Designing an antibody Fv against a dinitrogenase iron-molybdenum cofactor biosynthesis protein

The chemical problem at this site is that oily and charged groups lie side by side. Aliphatic and aromatic side chains share the surface with an arginine, several carboxylates and the exposed backbone of a loop, and a binder that covers polar groups must make up for the water they lose. The target is a bacterial dinitrogenase iron-molybdenum cofactor biosynthesis protein, and the binder is an antibody Fv. Every structure and every effect on binding here is a computational prediction, with nothing measured.

The target sequence is: MKVAVGVNDAGMIASHLGKTKIFLIFSKVGDEVSFVDRRVTDGQHTNHIIDDINDCDAVISGKIGAGMVESLKKINIEAVIQEDIADPFEAVESMKV

The starting design is: VH: EVQLVQSGAEVKKPGSSVKVSCKASGGTFIRYIISWVRQAPGQGLEWMGAILPILGKANYAQKFQGRVTITADESTSTAYMELSSLRSEDTAVYYCARKPYVGDSTTYWGQGTLVTVSS VL: NFMLTQPHSVSESPGKTVTISCTRSSGIILPGDIQWYQQRPGSAPTTVIYEDDKRPSGVPDRFSGSIDSSSNSASLTISGLKTEDEADYYCQSSGFSWLESIFGGGTKLTVL

Predicted complex (target, then binder):
Amino acid sequence: MKVAVGVNDAGMIASHLGKTKIFLIFSKVGDEVSFVDRRVTDGQHTNHIIDDINDCDAVISGKIGAGMVESLKKINIEAVIQEDIADPFEAVESMKV
Amino acid sequence: EVQLVQSGAEVKKPGSSVKVSCKASGGTFIRYIISWVRQAPGQGLEWMGAILPILGKANYAQKFQGRVTITADESTSTAYMELSSLRSEDTAVYYCARKPYVGDSTTYWGQGTLVTVSS
Amino acid sequence: NFMLTQPHSVSESPGKTVTISCTRSSGIILPGDIQWYQQRPGSAPTTVIYEDDKRPSGVPDRFSGSIDSSSNSASLTISGLKTEDEADYYCQSSGFSWLESIFGGGTKLTVL
Repeated sequence: MKVAVGVNDAGMIASHLGKTKIFLIFSKVGDEVSFVDRRVTDGQHTNHIIDDINDCDAVISGKIGAGMVESLKKINIEAVIQEDIADPFEAVESMKV
Repeated sequence: EVQLVQSGAEVKKPGSSVKVSCKASGGTFIRYIISWVRQAPGQGLEWMGAILPILGKANYAQKFQGRVTITADESTSTAYMELSSLRSEDTAVYYCARKPYVGDSTTYWGQGTLVTVSS
Repeated sequence: NFMLTQPHSVSESPGKTVTISCTRSSGIILPGDIQWYQQRPGSAPTTVIYEDDKRPSGVPDRFSGSIDSSSNSASLTISGLKTEDEADYYCQSSGFSWLESIFGGGTKLTVL
């Protein structure tokens, strides 16, 4: 399972997907979480976001607009809204498998 | 256990460069901020700069801007600090220090690396 | 930049209590932002207090930290002083710039 996490300039989960500066890419196999890649992004453009993460199974961010959730669903990417955890590693580790 | 092991002491001539290594063990290397701090003989601690490897980004104290480069090698769990255009005033013990970039803020220190700049 | 000001030296007898101050010159000390380091002669610093008042594993409970908002200062308090506590002590906060650390000037503790 490949998981993208949208982060701000400080490496914390972005308050909403449009504020993403970097996607951190993780591999999750059971309880095992591995960092795989980092991808600089232009979070202002929807098609750039989709292009950056189209190989992922899920994306974690703060707020995600309903239109974006539907666009991601069409390409089999689960949108995971995370407003309580700021740490990308903790957010991926806490995902249910 | 967390351990930071630095490269050995160096004697350098004015105008040359030095590159100090800091190998980390314990934990996941990219989850930490690696800071570089120096201490001249009889003096206090002076922050030089730091790197956050998960973002691949470093920041430097204004005093060292243009002379210092901090890098990290994820494959070897090693951070590096390179200081160029060395002067006698750069004679100091150079420390690396590590803390998580999120969560527990406890700092761990390397053993220090003496760099002596003399003609 | 702001400064963290510490007394240059303090001294006290074994078994007594000493307090080392760390005063921030401008701006308010942020909650959880203060760390304290012990440095014995010839050795690297080690953390004795983090997040203002927390002790790392292995640090005796006679070491404590506190913040006084009215004086914009942090304090390290060492009770039941032992001769092995003789060291230099530094406070540290984050600075204004990303990843920046600001250190106090250091305090030499002598145990007489």

Binder residues carry H: for the heavy chain or L: for the light chain, and target residues have no prefix. Numbering is sequential along each chain and follows no antibody scheme.

In the starting model, the heavy chain does the gripping. CDR-H1 lies against F35 and F89 and pairs with D87 and E93. CDR-H2 covers I22, L24 and both phenylalanines, while CDR-H3 meets G11, M12 and D87. Each step makes one edit to the best design so far.

We begin with H:L52H, at a CDR-H2 leucine that only grazes A10. Relative to the starting design, predicted affinity is lowered. The variant has no reliably modelled binding position, so its contacts are unknown. A flat, polar imidazole may suit the space beside an alanine less well than leucine does. The leucine stays.

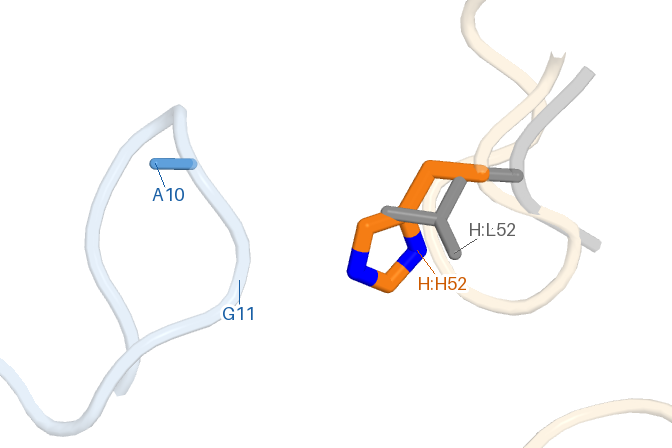
H:L52H is shown with the old side chain in gray, the new one in orange, and target residues A10 and G11 in blue. Dashes in these pictures mark polar contacts in a single prediction; only those that persist from model to model count as bonds in the text.

Step 2 is H:P53I, replacing a CDR-H2 proline whose backbone hydrogen-bonds to R38. Introducing it increases predicted affinity. Isoleucine keeps that bond, while H:R31 loses its salt bridge to D87 and H:L55 loses contact with A10. These contacts do not explain the gain, though removing the proline ring may let the loop settle more comfortably. H:P53I is carried forward.

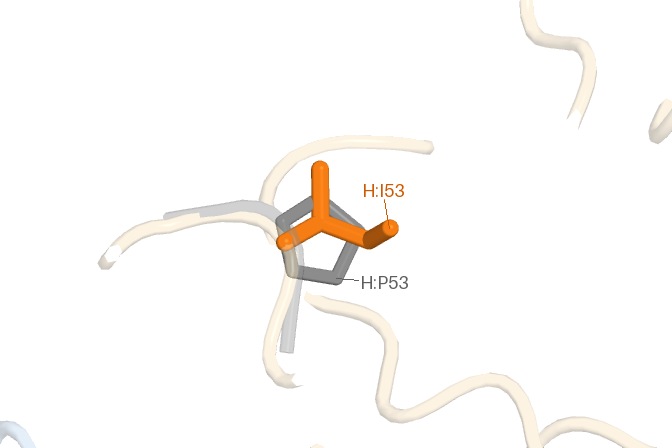
H:P53I is shown, with no target residue near enough to draw.

Step 3, H:I54L, changes a CDR-H2 isoleucine that nestles against L24, F35 and F89 and hydrogen-bonds to R38 through its backbone. With this edit, the modelled association seems to deteriorate sharply, and the binder's placement becomes uncertain. Leucine has the same size and oiliness but branches one carbon farther out, which suggests that this patch selects for shape. We keep isoleucine.

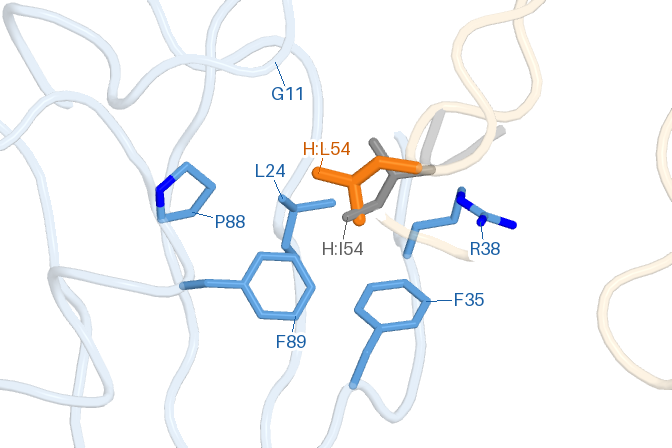
H:I54L is shown among target residues L24, F35, R38 and F89.

Step 4 moves to CDR-H3 with H:V102R, where the valine rests against M12 and D87. If we introduce it, the prediction is much looser binding. No dependable complex emerges. Arginine could in principle pair with D87, but its long, charged side chain probably fits badly where a compact one meets methionine. The edit is dropped.

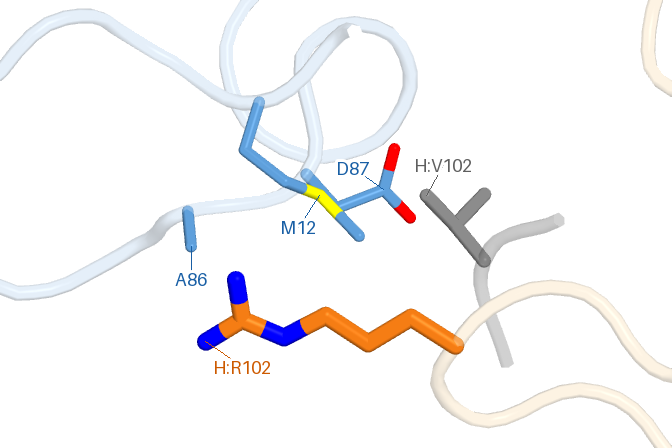
H:V102R is laid onto the earlier design's pose, beside target residues M12, A86 and D87.

Step 5, H:V102A, trims the same valine beside M12 and D87. Scoring places its predicted binding below that of the best design so far. Alanine still touches D87 but no longer reaches M12, and the return of the salt bridge between H:R31 and D87 does not compensate. Taken with the arginine result, this suggests a need for moderate nonpolar bulk, so valine remains.

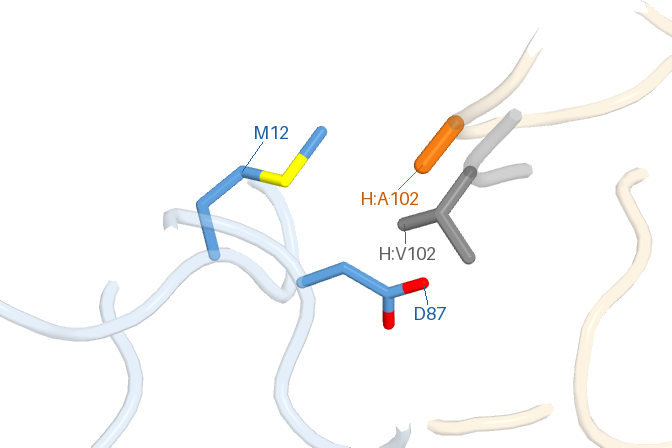
H:V102A is shown with target residues M12 and D87.

Step 6 is H:Y101F. This CDR-H3 tyrosine lies against G11 and hydrogen-bonds to its backbone. Predicted binding under the edit is severely impaired, and the binder cannot be placed with confidence. Phenylalanine lacks only the hydroxyl, so that group's bond to the target loop is probably an important anchor. Tyrosine is retained.

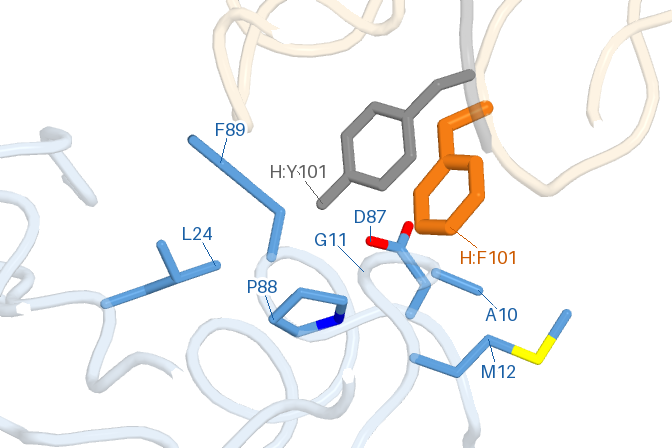
H:Y101F is shown with target residues including G11, M12, P88 and F89.

For step 7, consider H:R31Q in CDR-H1, where the arginine leans on F89 and forms a salt bridge with E93. Relative to the best design so far, predicted affinity is greatly lowered. Glutamine still contacts F89, but it is neutral and the salt bridge is gone. The lost charge pair is the likely cause, and arginine stays.

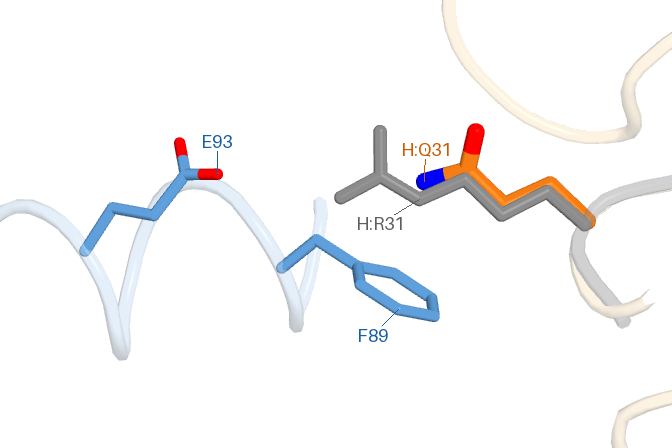
H:R31Q is shown with target residues F89 and E93.

Step 8, H:I54T, returns to the isoleucine against L24, F35 and F89. Introducing it greatly decreases predicted affinity and leaves no trustworthy picture of the interface. Threonine branches at the same carbon as isoleucine but is shorter and polar, so early branching alone appears insufficient for this oily patch. The edit is discarded.

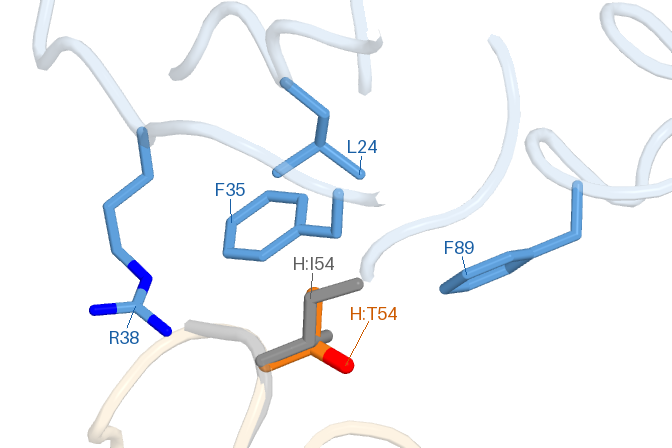
H:I54T is laid onto the earlier design's pose, with target residues L24, F35, R38 and F89.

Step 9 is H:G103K, at a CDR-H3 glycine with no persistent target contact. With this edit, the modelled association seems to deteriorate badly. The binding arrangement is unresolved, and direct contacts offer no explanation. The loop may need backbone angles that favor glycine, or it may lack room for lysine. We keep glycine.

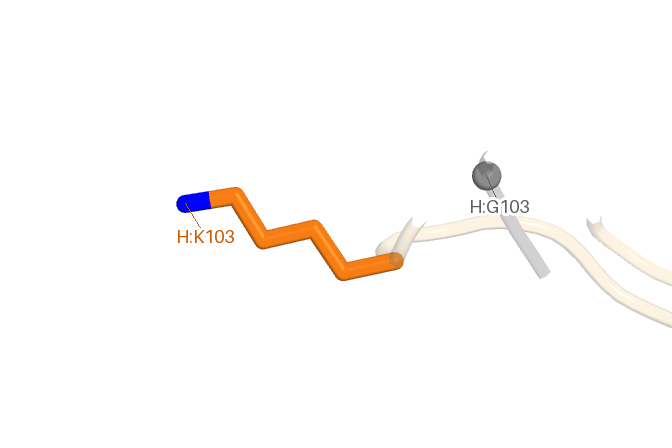
H:G103K is shown, with no target residue within drawing distance.

Step 10, H:L55S, alters a CDR-H2 leucine that sits against G11 and I22. If we introduce it, the computed result is far looser binding, with no well-defined complex. Small, polar serine probably cannot cover the nonpolar surface that leucine buries at I22. Leucine remains.

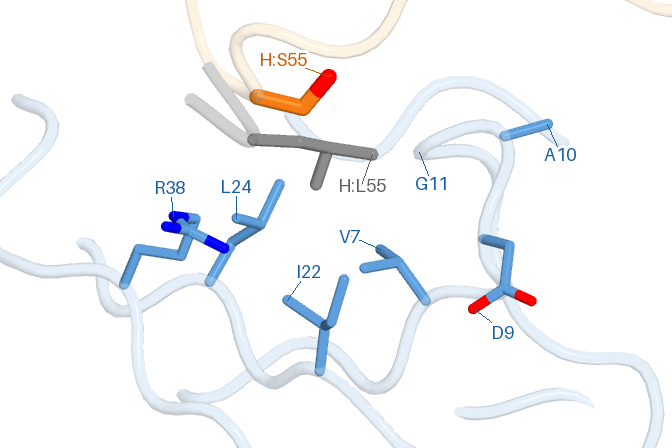
H:L55S is shown with target residues including D9, A10, G11 and I22.

Step 11 is H:I54W, again at the isoleucine touching L24, F35 and F89. Scoring puts its predicted binding far below that of the best design so far. The model gives no reliable contacts to inspect. Tryptophan is hydrophobic, but its indole is probably too large for a space that also rejects leucine and threonine. Isoleucine stays.

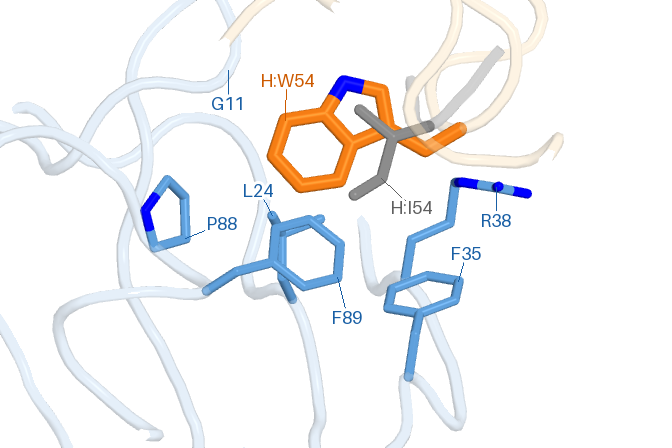
H:I54W is laid onto the earlier design's pose, among target residues L24, F35, P88 and F89.

Step 12, H:Y101Q, replaces the tyrosine that both covers G11 and bonds to its backbone. Predicted binding under this edit is strongly impaired, and how the variant would sit is unclear. Glutamine can hydrogen-bond but has neither the ring nor the reach of tyrosine. Alongside the phenylalanine result, this suggests that ring and hydroxyl are needed together. We retain tyrosine.

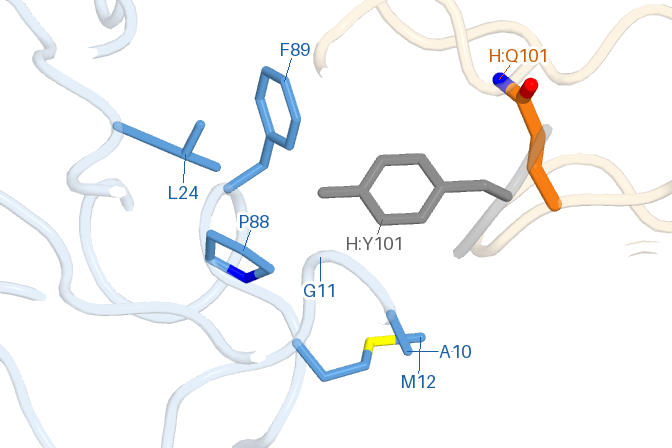
H:Y101Q is laid onto the earlier design's pose, near target residues A10, G11, M12 and F89.

For step 13, consider H:L55Q, at the leucine beside G11 and I22. Relative to the best design so far, computed affinity is much lower, and no convincing placement is found. Glutamine is nearer to leucine in size than serine is, so polarity looks like a shared problem. The edit is set aside.

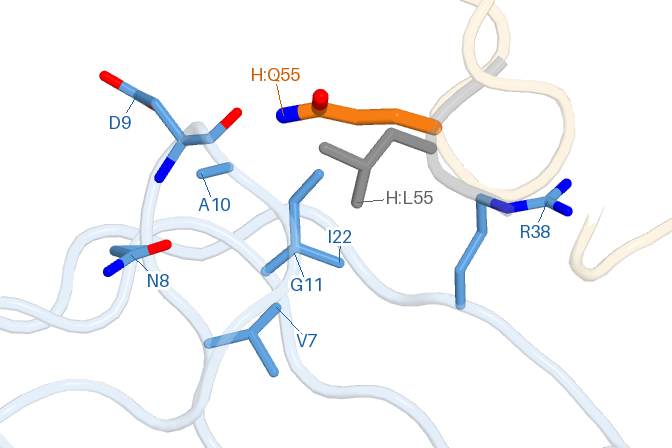
H:L55Q is laid onto the earlier design's pose, with target residues including V7, D9, G11 and I22.

Step 14 turns to the light chain with L:W98D, at a CDR-L3 tryptophan that just brushes D9 and A10. Introducing it increases predicted affinity. The aspartate makes no lasting target contact itself, but H:L52 now rests against A10 and H:K57 hydrogen-bonds to the backbone of D9. The benefit may be indirect, with removal of the bulky indole letting CDR-H2 meet this target loop more closely. L:W98D is carried forward alongside H:P53I.

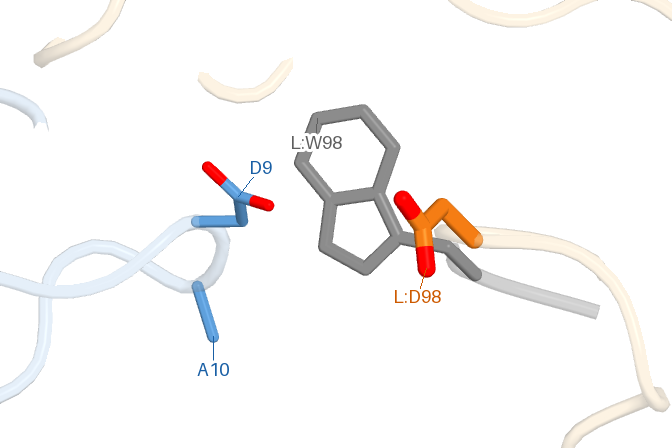
L:W98D is shown with target residues D9 and A10.

Step 15 is H:G56L, at a CDR-H2 glycine that does not consistently touch the target. With this edit, the modelled association seems to improve. Leucine now lies against R38, which already bonds to the CDR-H2 backbone and pairs with framework residue H:E74. Arginine has a hydrocarbon stem and a flat face, so leucine probably buries extra surface while leaving those polar bonds intact. H:G56L is kept.

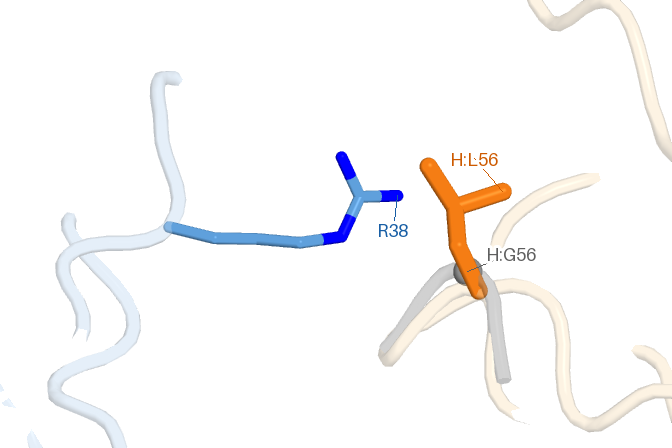
H:G56L is shown with target residue R38.

Step 16 is H:L55R, at the leucine that now contacts D9 as well as G11 and I22. If we introduce it, we see much looser predicted binding and no settled geometry for the complex. Although D9 offers an opposite charge, serine, glutamine and arginine all fare badly here, which suggests that the side chain occupies a mainly nonpolar space. Leucine stays.

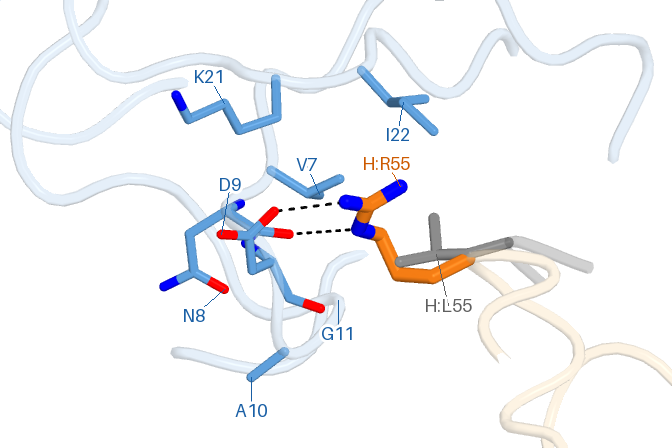
H:L55R is shown with target residues including D9, G11, K21 and I22.

The best design overall carries H:P53I, H:G56L and L:W98D. Its interface is modelled with confidence, and its predicted binding is far better than that of the starting design.

Its sequence is: VH: EVQLVQSGAEVKKPGSSVKVSCKASGGTFIRYIISWVRQAPGQGLEWMGAILIILLKANYAQKFQGRVTITADESTSTAYMELSSLRSEDTAVYYCARKPYVGDSTTYWGQGTLVTVSS VL: NFMLTQPHSVSESPGKTVTISCTRSSGIILPGDIQWYQQRPGSAPTTVIYEDDKRPSGVPDRFSGSIDSSSNSASLTISGLKTEDEADYYCQSSGFSDLESIFGGGTKLTVL

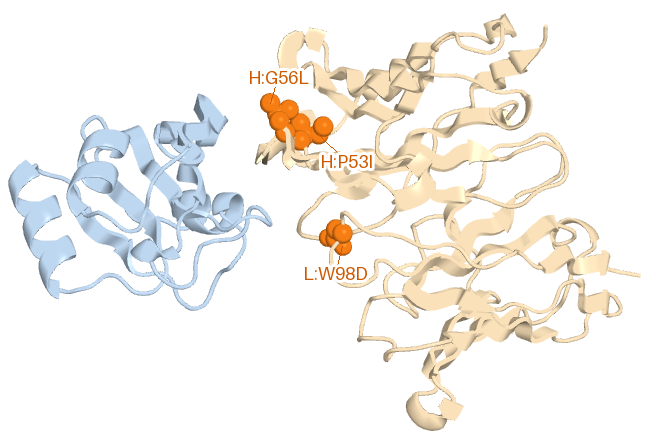
The whole final complex is shown with the target in pale blue, the binder in pale orange, and the side chains changed by H:P53I, H:G56L and L:W98D as orange spheres.

For this target, the predictions favor a closely fitted nonpolar core. Isoleucine at H:54 meets L24, F35 and F89, leucine at H:55 covers G11 and I22, valine at H:102 reaches M12, and leucine at H:52 sits by A10. Around that core they favor specific polar anchors: tyrosine at H:101 for the G11 backbone and a positively charged arginine at H:31 for E93. H:I30, H:K57 and H:E74 also make modelled contacts, though no edit tests them.

The predicted gains lie beside the core, with isoleucine in place of proline at H:53, leucine at H:56 against R38, and aspartate in place of bulky tryptophan at L:98. The predictions argue against reshaping or resizing the core side chains, making them polar, or inserting a charge merely because an opposite one is nearby. They also disfavor removing the tyrosine hydroxyl at H:101, neutralizing H:R31, or putting lysine at H:103, where glycine appears to matter without any steady contact of its own.